# Fitting a minibinder to signal peptidase I

How can a small protein cover a surface that is both oily and positively charged? At this site on signal peptidase I from an Armatimonadota bacterium, prolines and leucines lie among arginines. Nonpolar side chains can be shielded from water by packing, whereas buried charges generally need partners.

Target sequence: MRWRRWLYFAGAVLAVRALNPASIAVVEGHSMEPTLRNGQLFVVDRLRYRLAPVSRGDVIAFRHGHDIYVKRVVALGGETVWLLVRPATQSVELIEPPLVRPLRRATARHPSLGYLERQVVPQGHVFVVGDHRRVSYDSRDFGPVPLAAVSGRAYW

Starting binder, 91 residues: DKVFSEKQLEEIKKFYKEKTKELDEVKKDMVKDLKEYREEGGKDDDDEDEEFDPGSLEDEEYFIEQLELLLKLSRNFLEDEIKLFIKELKK

This is the structural model for those sequences.
């Protein structure tokens, strides 16, 4: 009887460790300023998205290539984002809804401004942008992030 | 690398003035278009793909929001143009 109790304890310990419920991380860079500053500590809650879906406005940690990024979810799967692509300056701007129609008309009259791109976020993906938009490398550069790449929700 | 000659500074100032004028013309065109659309009660000759809130077209708050967003975007455009110009000057 005692050895079976030890098996249950060992199984419980392994189950808790396999959940990996949270970690502490340090912000590197300026892409989430002023929300998260370079050198700031924050918590990655790895359980949050096993219990509930990602919501618009969440700050998430996710894998992209060999790196981990922290960015804000600005659109969910099935939602539309509008991007102004400016090849002349190699920039992409996320366009707020009130400017979409004016910019569509303006780029038709002034092609040197660039072009407006409508993007529907694929199901199972989120569109992420850093809070410091002028310096952030995010979905404007590499596209929507698959939910499978999301490590957890950031808290600070 | 971070120090510019007097000639280079004059070139930057000239470019800034010329690009500001160009963007001001685009900005004026967009403001005119916004005013005309609002005055026509949101009647649109090409709004098939438009995603906007019709209830806010006659709201001064919505128009002010559009102007604020436009000013911010214009500032970003100018900054990007100046950064690229400066980068090319250092070559």
């Amino acid at each position: 009887m005692r050895w079976r109790r030890w098996l249950y304890f060992a199984g419980a310990v392994l189950a808790v460790r396999a959940l990996n419920p949270a970690s502490i991380a340090v912000v590197e860079g300026h892409s989430m300023e002023p929300t998260l500053r370079n050198g700031q500590l924050f918590v990655v809650d790895r359980l949050r998205y096993r219990l509930a879906p990602v919501s618009r406005g969440d700050v998430i940690a996710f894998r992209h290539g060999h790196d981990i990024y922290v960015k804000r979810v600005v659109a969910l799967g099935g939602e539309t984002v509008w991007l102004l692509v400016r090849p002349a300056t190699q920039s992409v701007e996320l366009i707020e809804p009130p400017l979409v129609r004016p910019l569509r008309r303006a780029t038709a009259r002034h092609p040197s401004l660039g072009y407006l791109e409508r993007q529907v976020v694929p199901q199972g993906h989120v569109f992420v942008v850093g809070d410091h938009r002028r310096v952030s490398y995010d979905s404007r550069d590499f596209g929507p992030v698959p939910l499978a790449a999301v490590s957890g929700r950031a808290y600070w | 690398d971070k120090v510019f000659s007097e000639k280079q500074l004059e070139e930057i100032k000239k470019f800034y003035k010329e690009k500001t004028k160009e963007l001001d013309e685009v900005k004026k065109d967009m403001v005119k278009d916004l005013k005309e659309y609002r005055e026509e009660g949101g009647k649109d000759d090409d709004d098939e793909d438009e995603e906007f809130d019709p209830g806010s077209l006659e709201d001064e708050e919505y128009f002010i929001e559009q102007l604020e967003l436009l000013l911010k975007l214009s500032r970003n455009f100018l900054e990007d143009e100046i950064k690229l110009f400066i980068k090319e000057l250092k070559k």

All structures and binding effects described here are computed, not measured. Each mutant is compared with the parent, the best design so far, and substitutions always refer to the binder.

## Y62L and N76D

With Y62L and N76D in helix 3, computed binding goes down sharply. In the parent, Y62 rests on target P98, and N76 hydrogen-bonds to target R134 through a backbone contact. The mutant has no reliable pose, so neither substitution can be singled out.

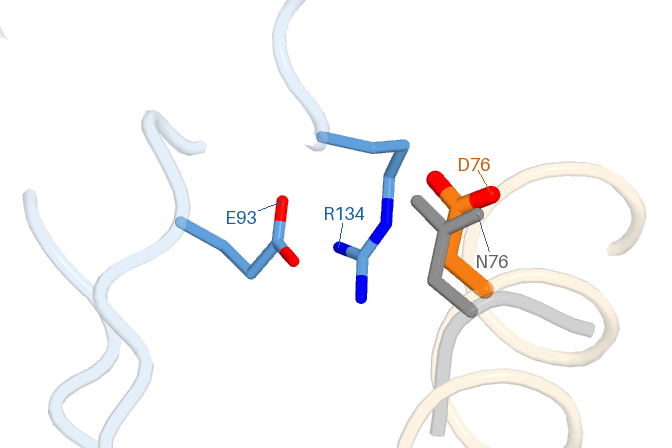
N76D near target E93 and R134, with the old side chain gray, the new one orange and target residues blue. Dashes in these pictures mark polar contacts in a single prediction; the text counts only contacts that most of the models share.

## D33E

D33E, in helix 1, is predicted to improve binding. Aspartate pairs with target R101 and R105. Glutamate keeps R105, trades R101 for R109 and packs against target P102, while binder E40 takes up R101. The extra methylene probably adds reach and nonpolar surface without sacrificing charge. This mutant becomes the parent.

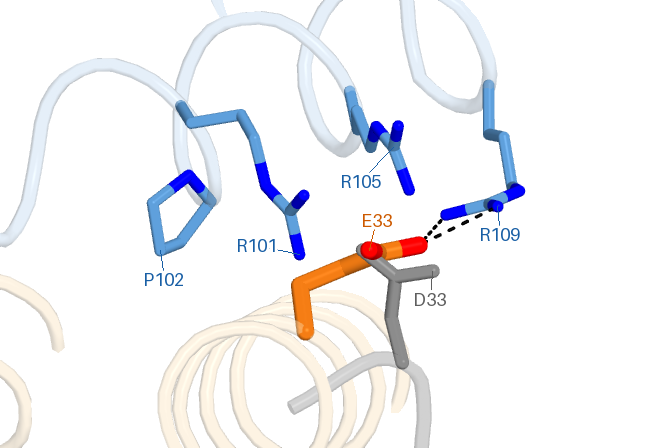
D33E with target R101, P102, R105 and R109.

## E81L and L84F

Predicted binding is greatly reduced by E81L and L84F in helix 3. Binder E81 forms a salt bridge with target R86, and binder L84 grazes target A88 and T89. Lost charge or added bulk could be responsible, but no dependable pose emerges to distinguish them.

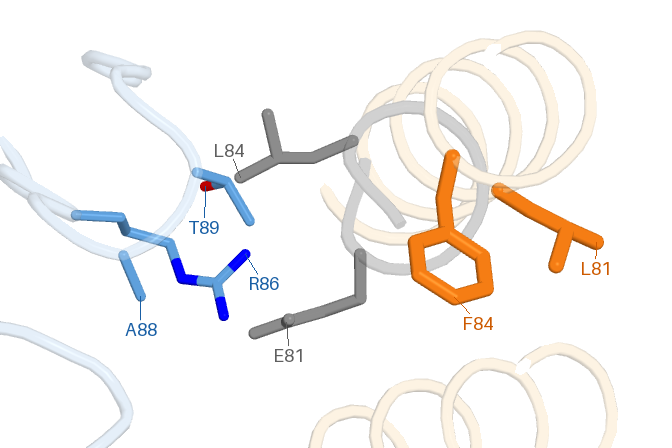
E81L and L84F, overlaid on the parent's pose, with target R86, A88 and T89.

## E65Y

E65Y, in helix 3, is predicted to impair binding severely. Glutamate has no stable target contact, while tyrosine reaches target P98. However, binder L34 loses target L99 and binder E40 loses target R101, suggesting that the ring disturbs the surrounding fit.

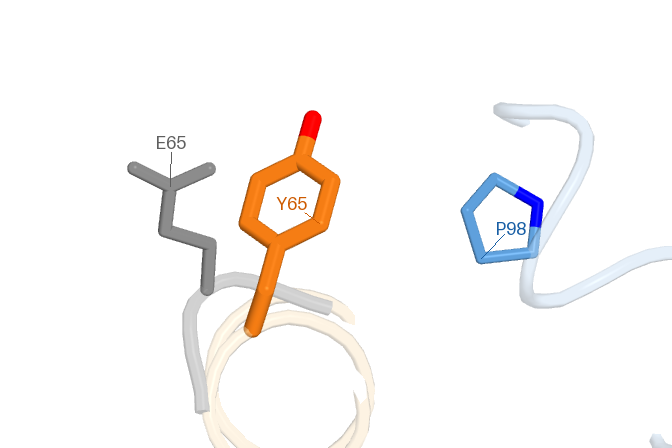
E65Y beside target P98.

## Y37N

Y37N sends computed binding down steeply. Tyrosine in helix 1 lies across target P98, R101 and P102, whereas asparagine makes no lasting contact. A short, polar side chain seems unable to cover this patch.

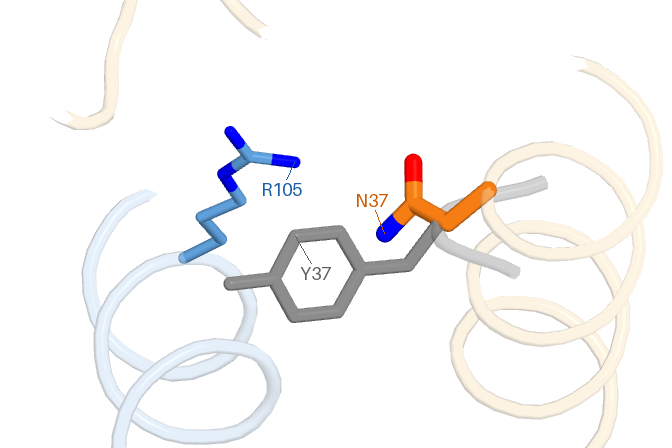
Y37N near target R105, with the parent overlaid on the mutant's pose.

## K28G and Q66L

Together, K28G and Q66L leave predicted binding much reduced. Position 28 has no steady target contact as either residue. In helix 3, L66 keeps glutamine's contact with target P98 and adds L99, but binder L73 loses target L103. Glycine may destabilize helix 1, or leucine may shift the packing; the pair cannot tell us which.

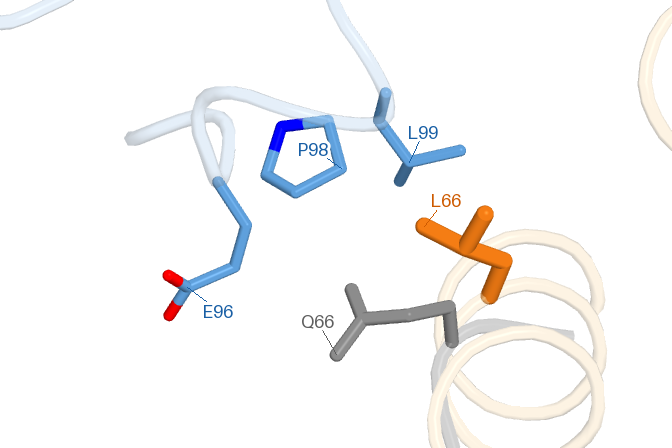
Q66L with target E96, P98 and L99.

## L73N

Computed binding goes down heavily with L73N in helix 3. Leucine packs against target E93, I95 and L103, while asparagine only brushes E93. Although similar in size, an amide is presumably a poor partner for the hydrocarbon of I95 and L103.

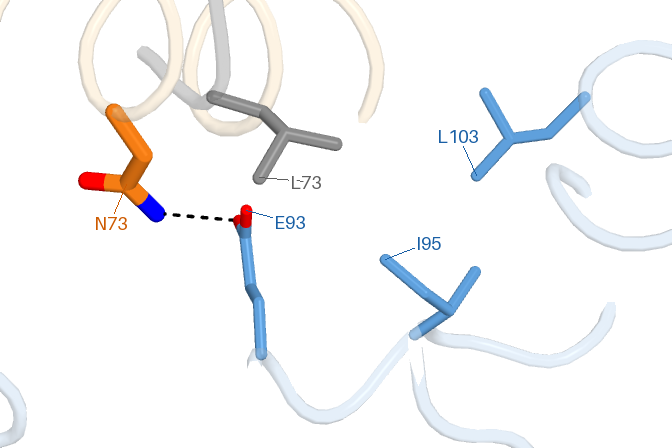
L73N with target E93, I95 and L103.

## Y37W

Y37W is predicted to impair binding. Tryptophan retains target P98 and R101 but gives up P102, and binder L34 loses target L99. Considered alongside asparagine, this suggests that position 37 needs nonpolar surface of a suitable shape, with extra bulk offering no advantage.

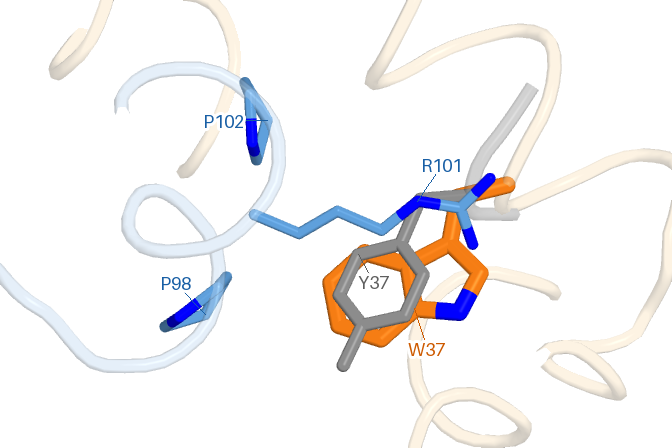
Y37W with target P98, R101 and P102.

## Y37M and L70A

Predicted binding is essentially unchanged by Y37M with L70A. Flexible methionine covers target P98, R101 and P102 as tyrosine does, so an aromatic ring appears unnecessary. In helix 3, alanine keeps little of leucine's contact with target L99. A gain and a loss could be cancelling, and the parent stays.

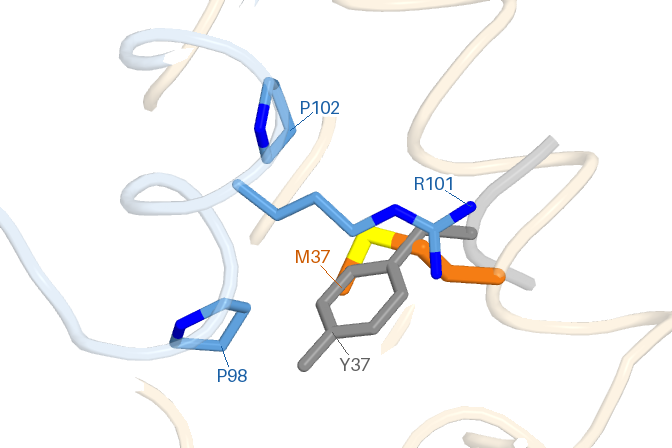
Y37M, from the mutant with L70A, against target P98, R101 and P102.

## Y37M and E50V

When Y37M accompanies E50V, computed binding goes up. Methionine again covers target P98, R101 and P102. Loop residue 50 exchanges a salt bridge with target R104 for packing against target W82, P97 and V100, a nonpolar cluster well suited to valine. That packing is a plausible source of the gain, although neither substitution is tested alone. Both join D33E in the new parent.

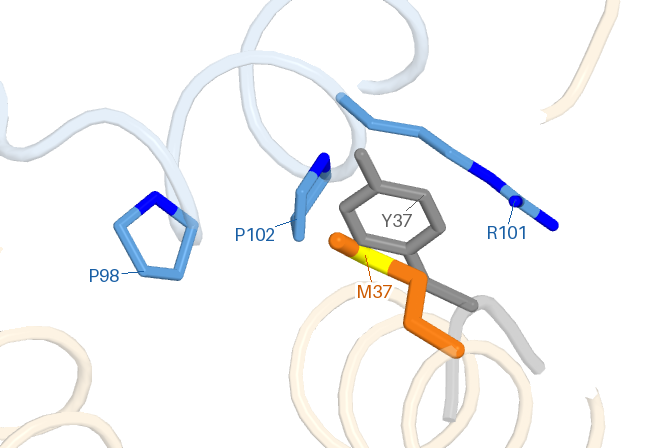
Y37M, from the mutant with E50V, against target P98, R101 and P102.

## D49E

D49E leaves predicted binding about the same. Both loop residues pack on target W82, but glutamate drops the salt bridge to target R104 and leans against target R118. That particular ion pair appears dispensable, and the parent is kept.

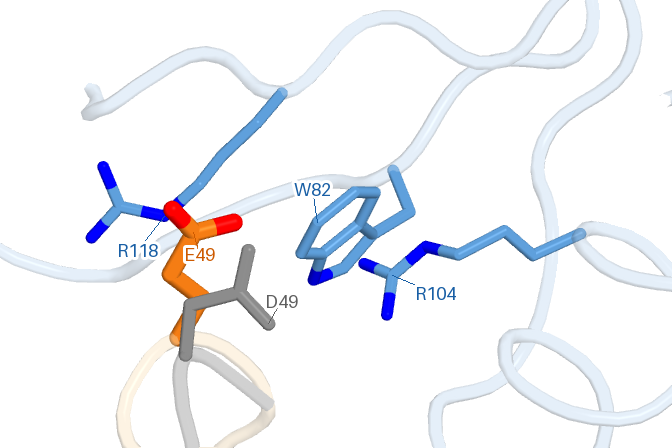
D49E with target W82, R104 and R118.

## L57K

With L57K in helix 2, predicted binding is reduced. Leucine only skims target P98, and lysine makes no steady contact. Binder L34 and M37 also lose P98, and binder V50 loses target P97. Leucine may therefore support the residues that cover these prolines, a job less suited to a charged side chain.

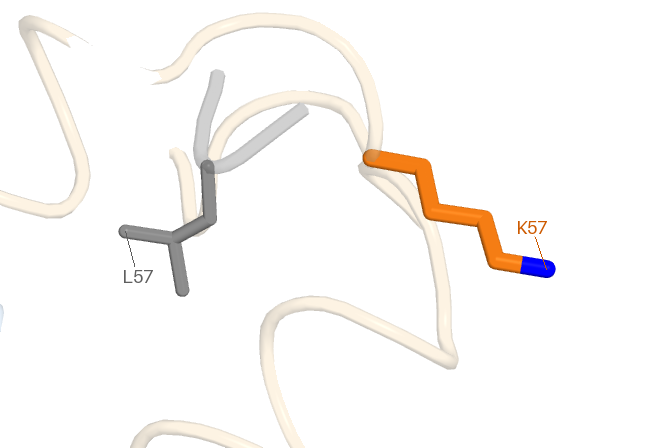
L57K, with the parent overlaid on the mutant's pose and no target residue near enough to draw.

## M30L

M30L has no clear effect on computed binding. From helix 1, either side chain packs against target P102, L103 and A106. The patch seems to accept both hydrophobic shapes, and the parent retains methionine.

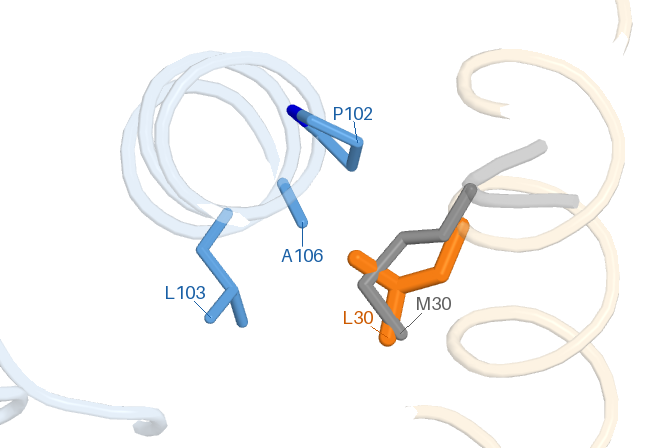
M30L with target P102, L103 and A106.

## E65Y in the M37/V50 parent

In this background, E65Y drives computed binding far down. Where glutamate has no steady contact, tyrosine packs on target P98 and hydrogen-bonds to target E96. Meanwhile, binder L34 loses P98 and binder E33 loses target R101. In both parents, then, the ring's new contacts come with losses along helix 1, which may outweigh them.

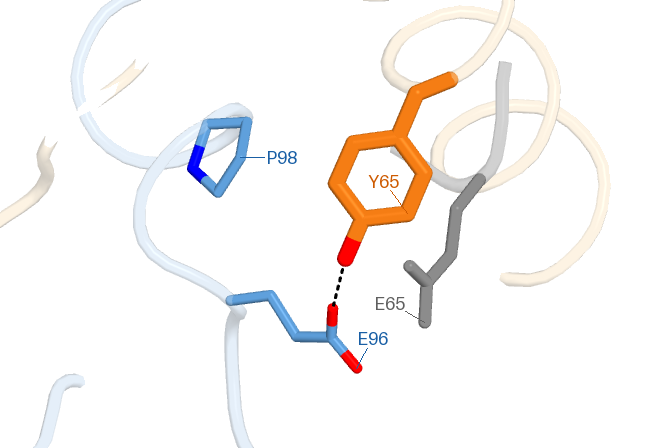
E65Y with target E96 and P98.

## Y62G and Q66M

Y62G with Q66M is predicted to impair binding greatly. Both original helix 3 residues pack on target P98, and the mutant yields no trustworthy pose. Glycine removes the ring and favors helices poorly, a plausible cause, but methionine's effect cannot be separated from it.

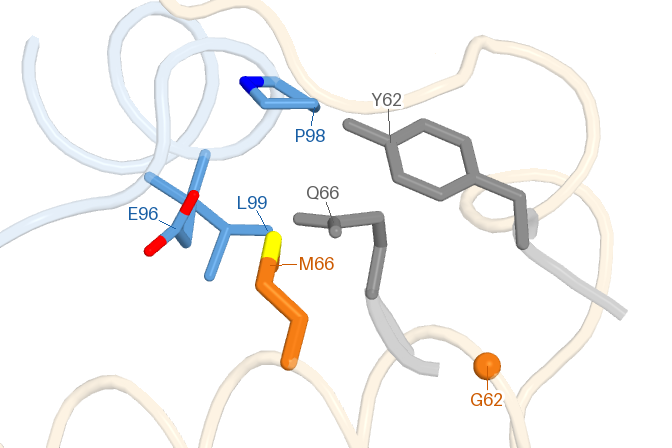
Y62G and Q66M, overlaid on the parent's pose, with target E96, P98 and L99.

## V26I

Predicted binding is effectively unchanged with V26I in helix 1. Isoleucine keeps valine's contact with target H110 and extends to target L113. There seems to be room for the extra carbon but little reward, so valine stays.

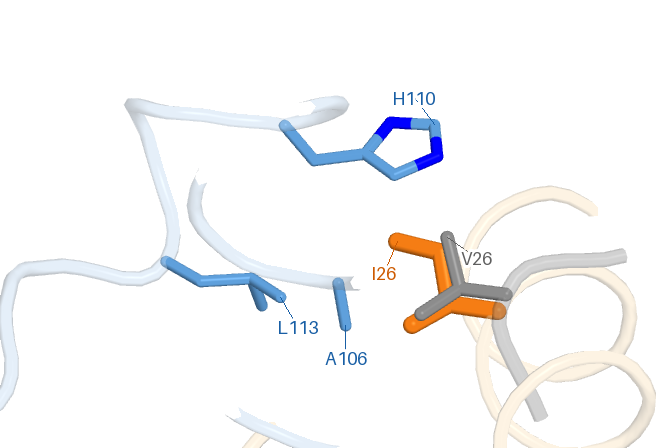
V26I with target A106, H110 and L113.

## D44W

D44W leaves computed binding roughly where it was and is not adopted. This loop aspartate forms salt bridges with target R101 and R105, while tryptophan simply packs on R101. Other binder carboxylates also serve these arginines, which may explain the tolerance.

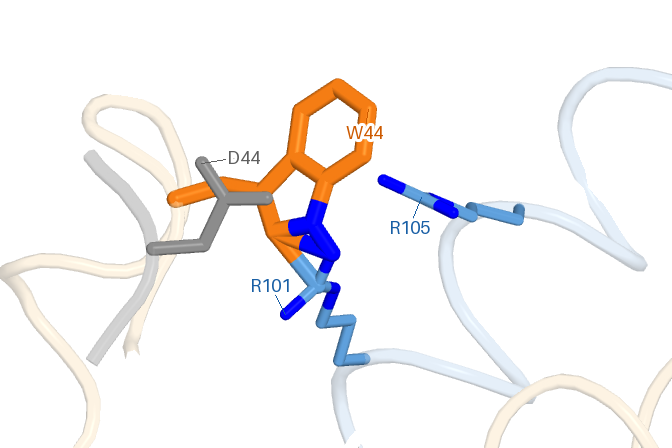
D44W with target R101 and R105.

## D44E and N76D

With D44E and N76D, predicted binding is nearly unchanged, and the parent stands. E44 makes only glancing contact with target R101 and R105, losing aspartate's salt bridges. D76 gives up asparagine's hydrogen bond to target R134 and merely brushes R134 and R86. This tolerance casts suspicion on Y62L in the first mutant, although the background differs.

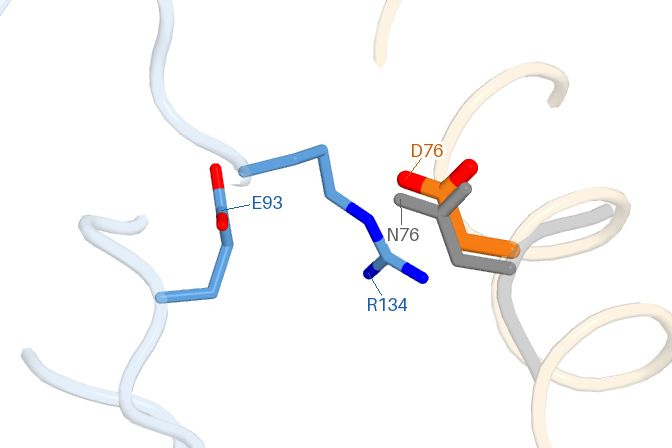
N76D near target E93 and R134.

## What this target wants from a binder

The best design carries D33E, Y37M and E50V. Its predicted binding is improved over the start, and its interface is modelled with confidence.

Final binder: DKVFSEKQLEEIKKFYKEKTKELDEVKKDMVKELKEMREEGGKDDDDEDVEFDPGSLEDEEYFIEQLELLLKLSRNFLEDEIKLFIKELKK

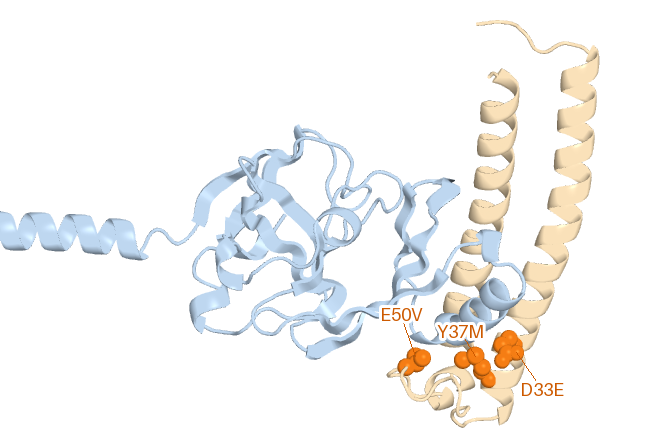
The final complex, with the target pale blue, the binder pale orange and side chains that differ from the start as orange spheres.

The predictions favor nonpolar coverage of the target from P97 to L103. Binder position 37 accepts methionine or tyrosine, position 30 methionine or leucine, and position 73 prefers leucine to asparagine. Valine at 50, adopted together with M37, extends this coverage to target W82. Binder L34, F52 and F77 also contribute packing, though they remain untested. Binder Y62 and Q66 are worth retaining over target P98, with the caution that they are changed only in double mutants.

Around this core, the predictions favor acidic partners for the target's arginines, especially glutamate over aspartate at binder position 33. Individual salt bridges from loop positions 44 and 49 appear expendable.

The changes to avoid for predicted binding are asparagine at 37 or 73, tryptophan at 37, lysine at 57 and tyrosine at 65, along with the paired replacement of binder E81 and L84 by leucine and phenylalanine. A new contact appears useful only when the surrounding interface can accommodate it.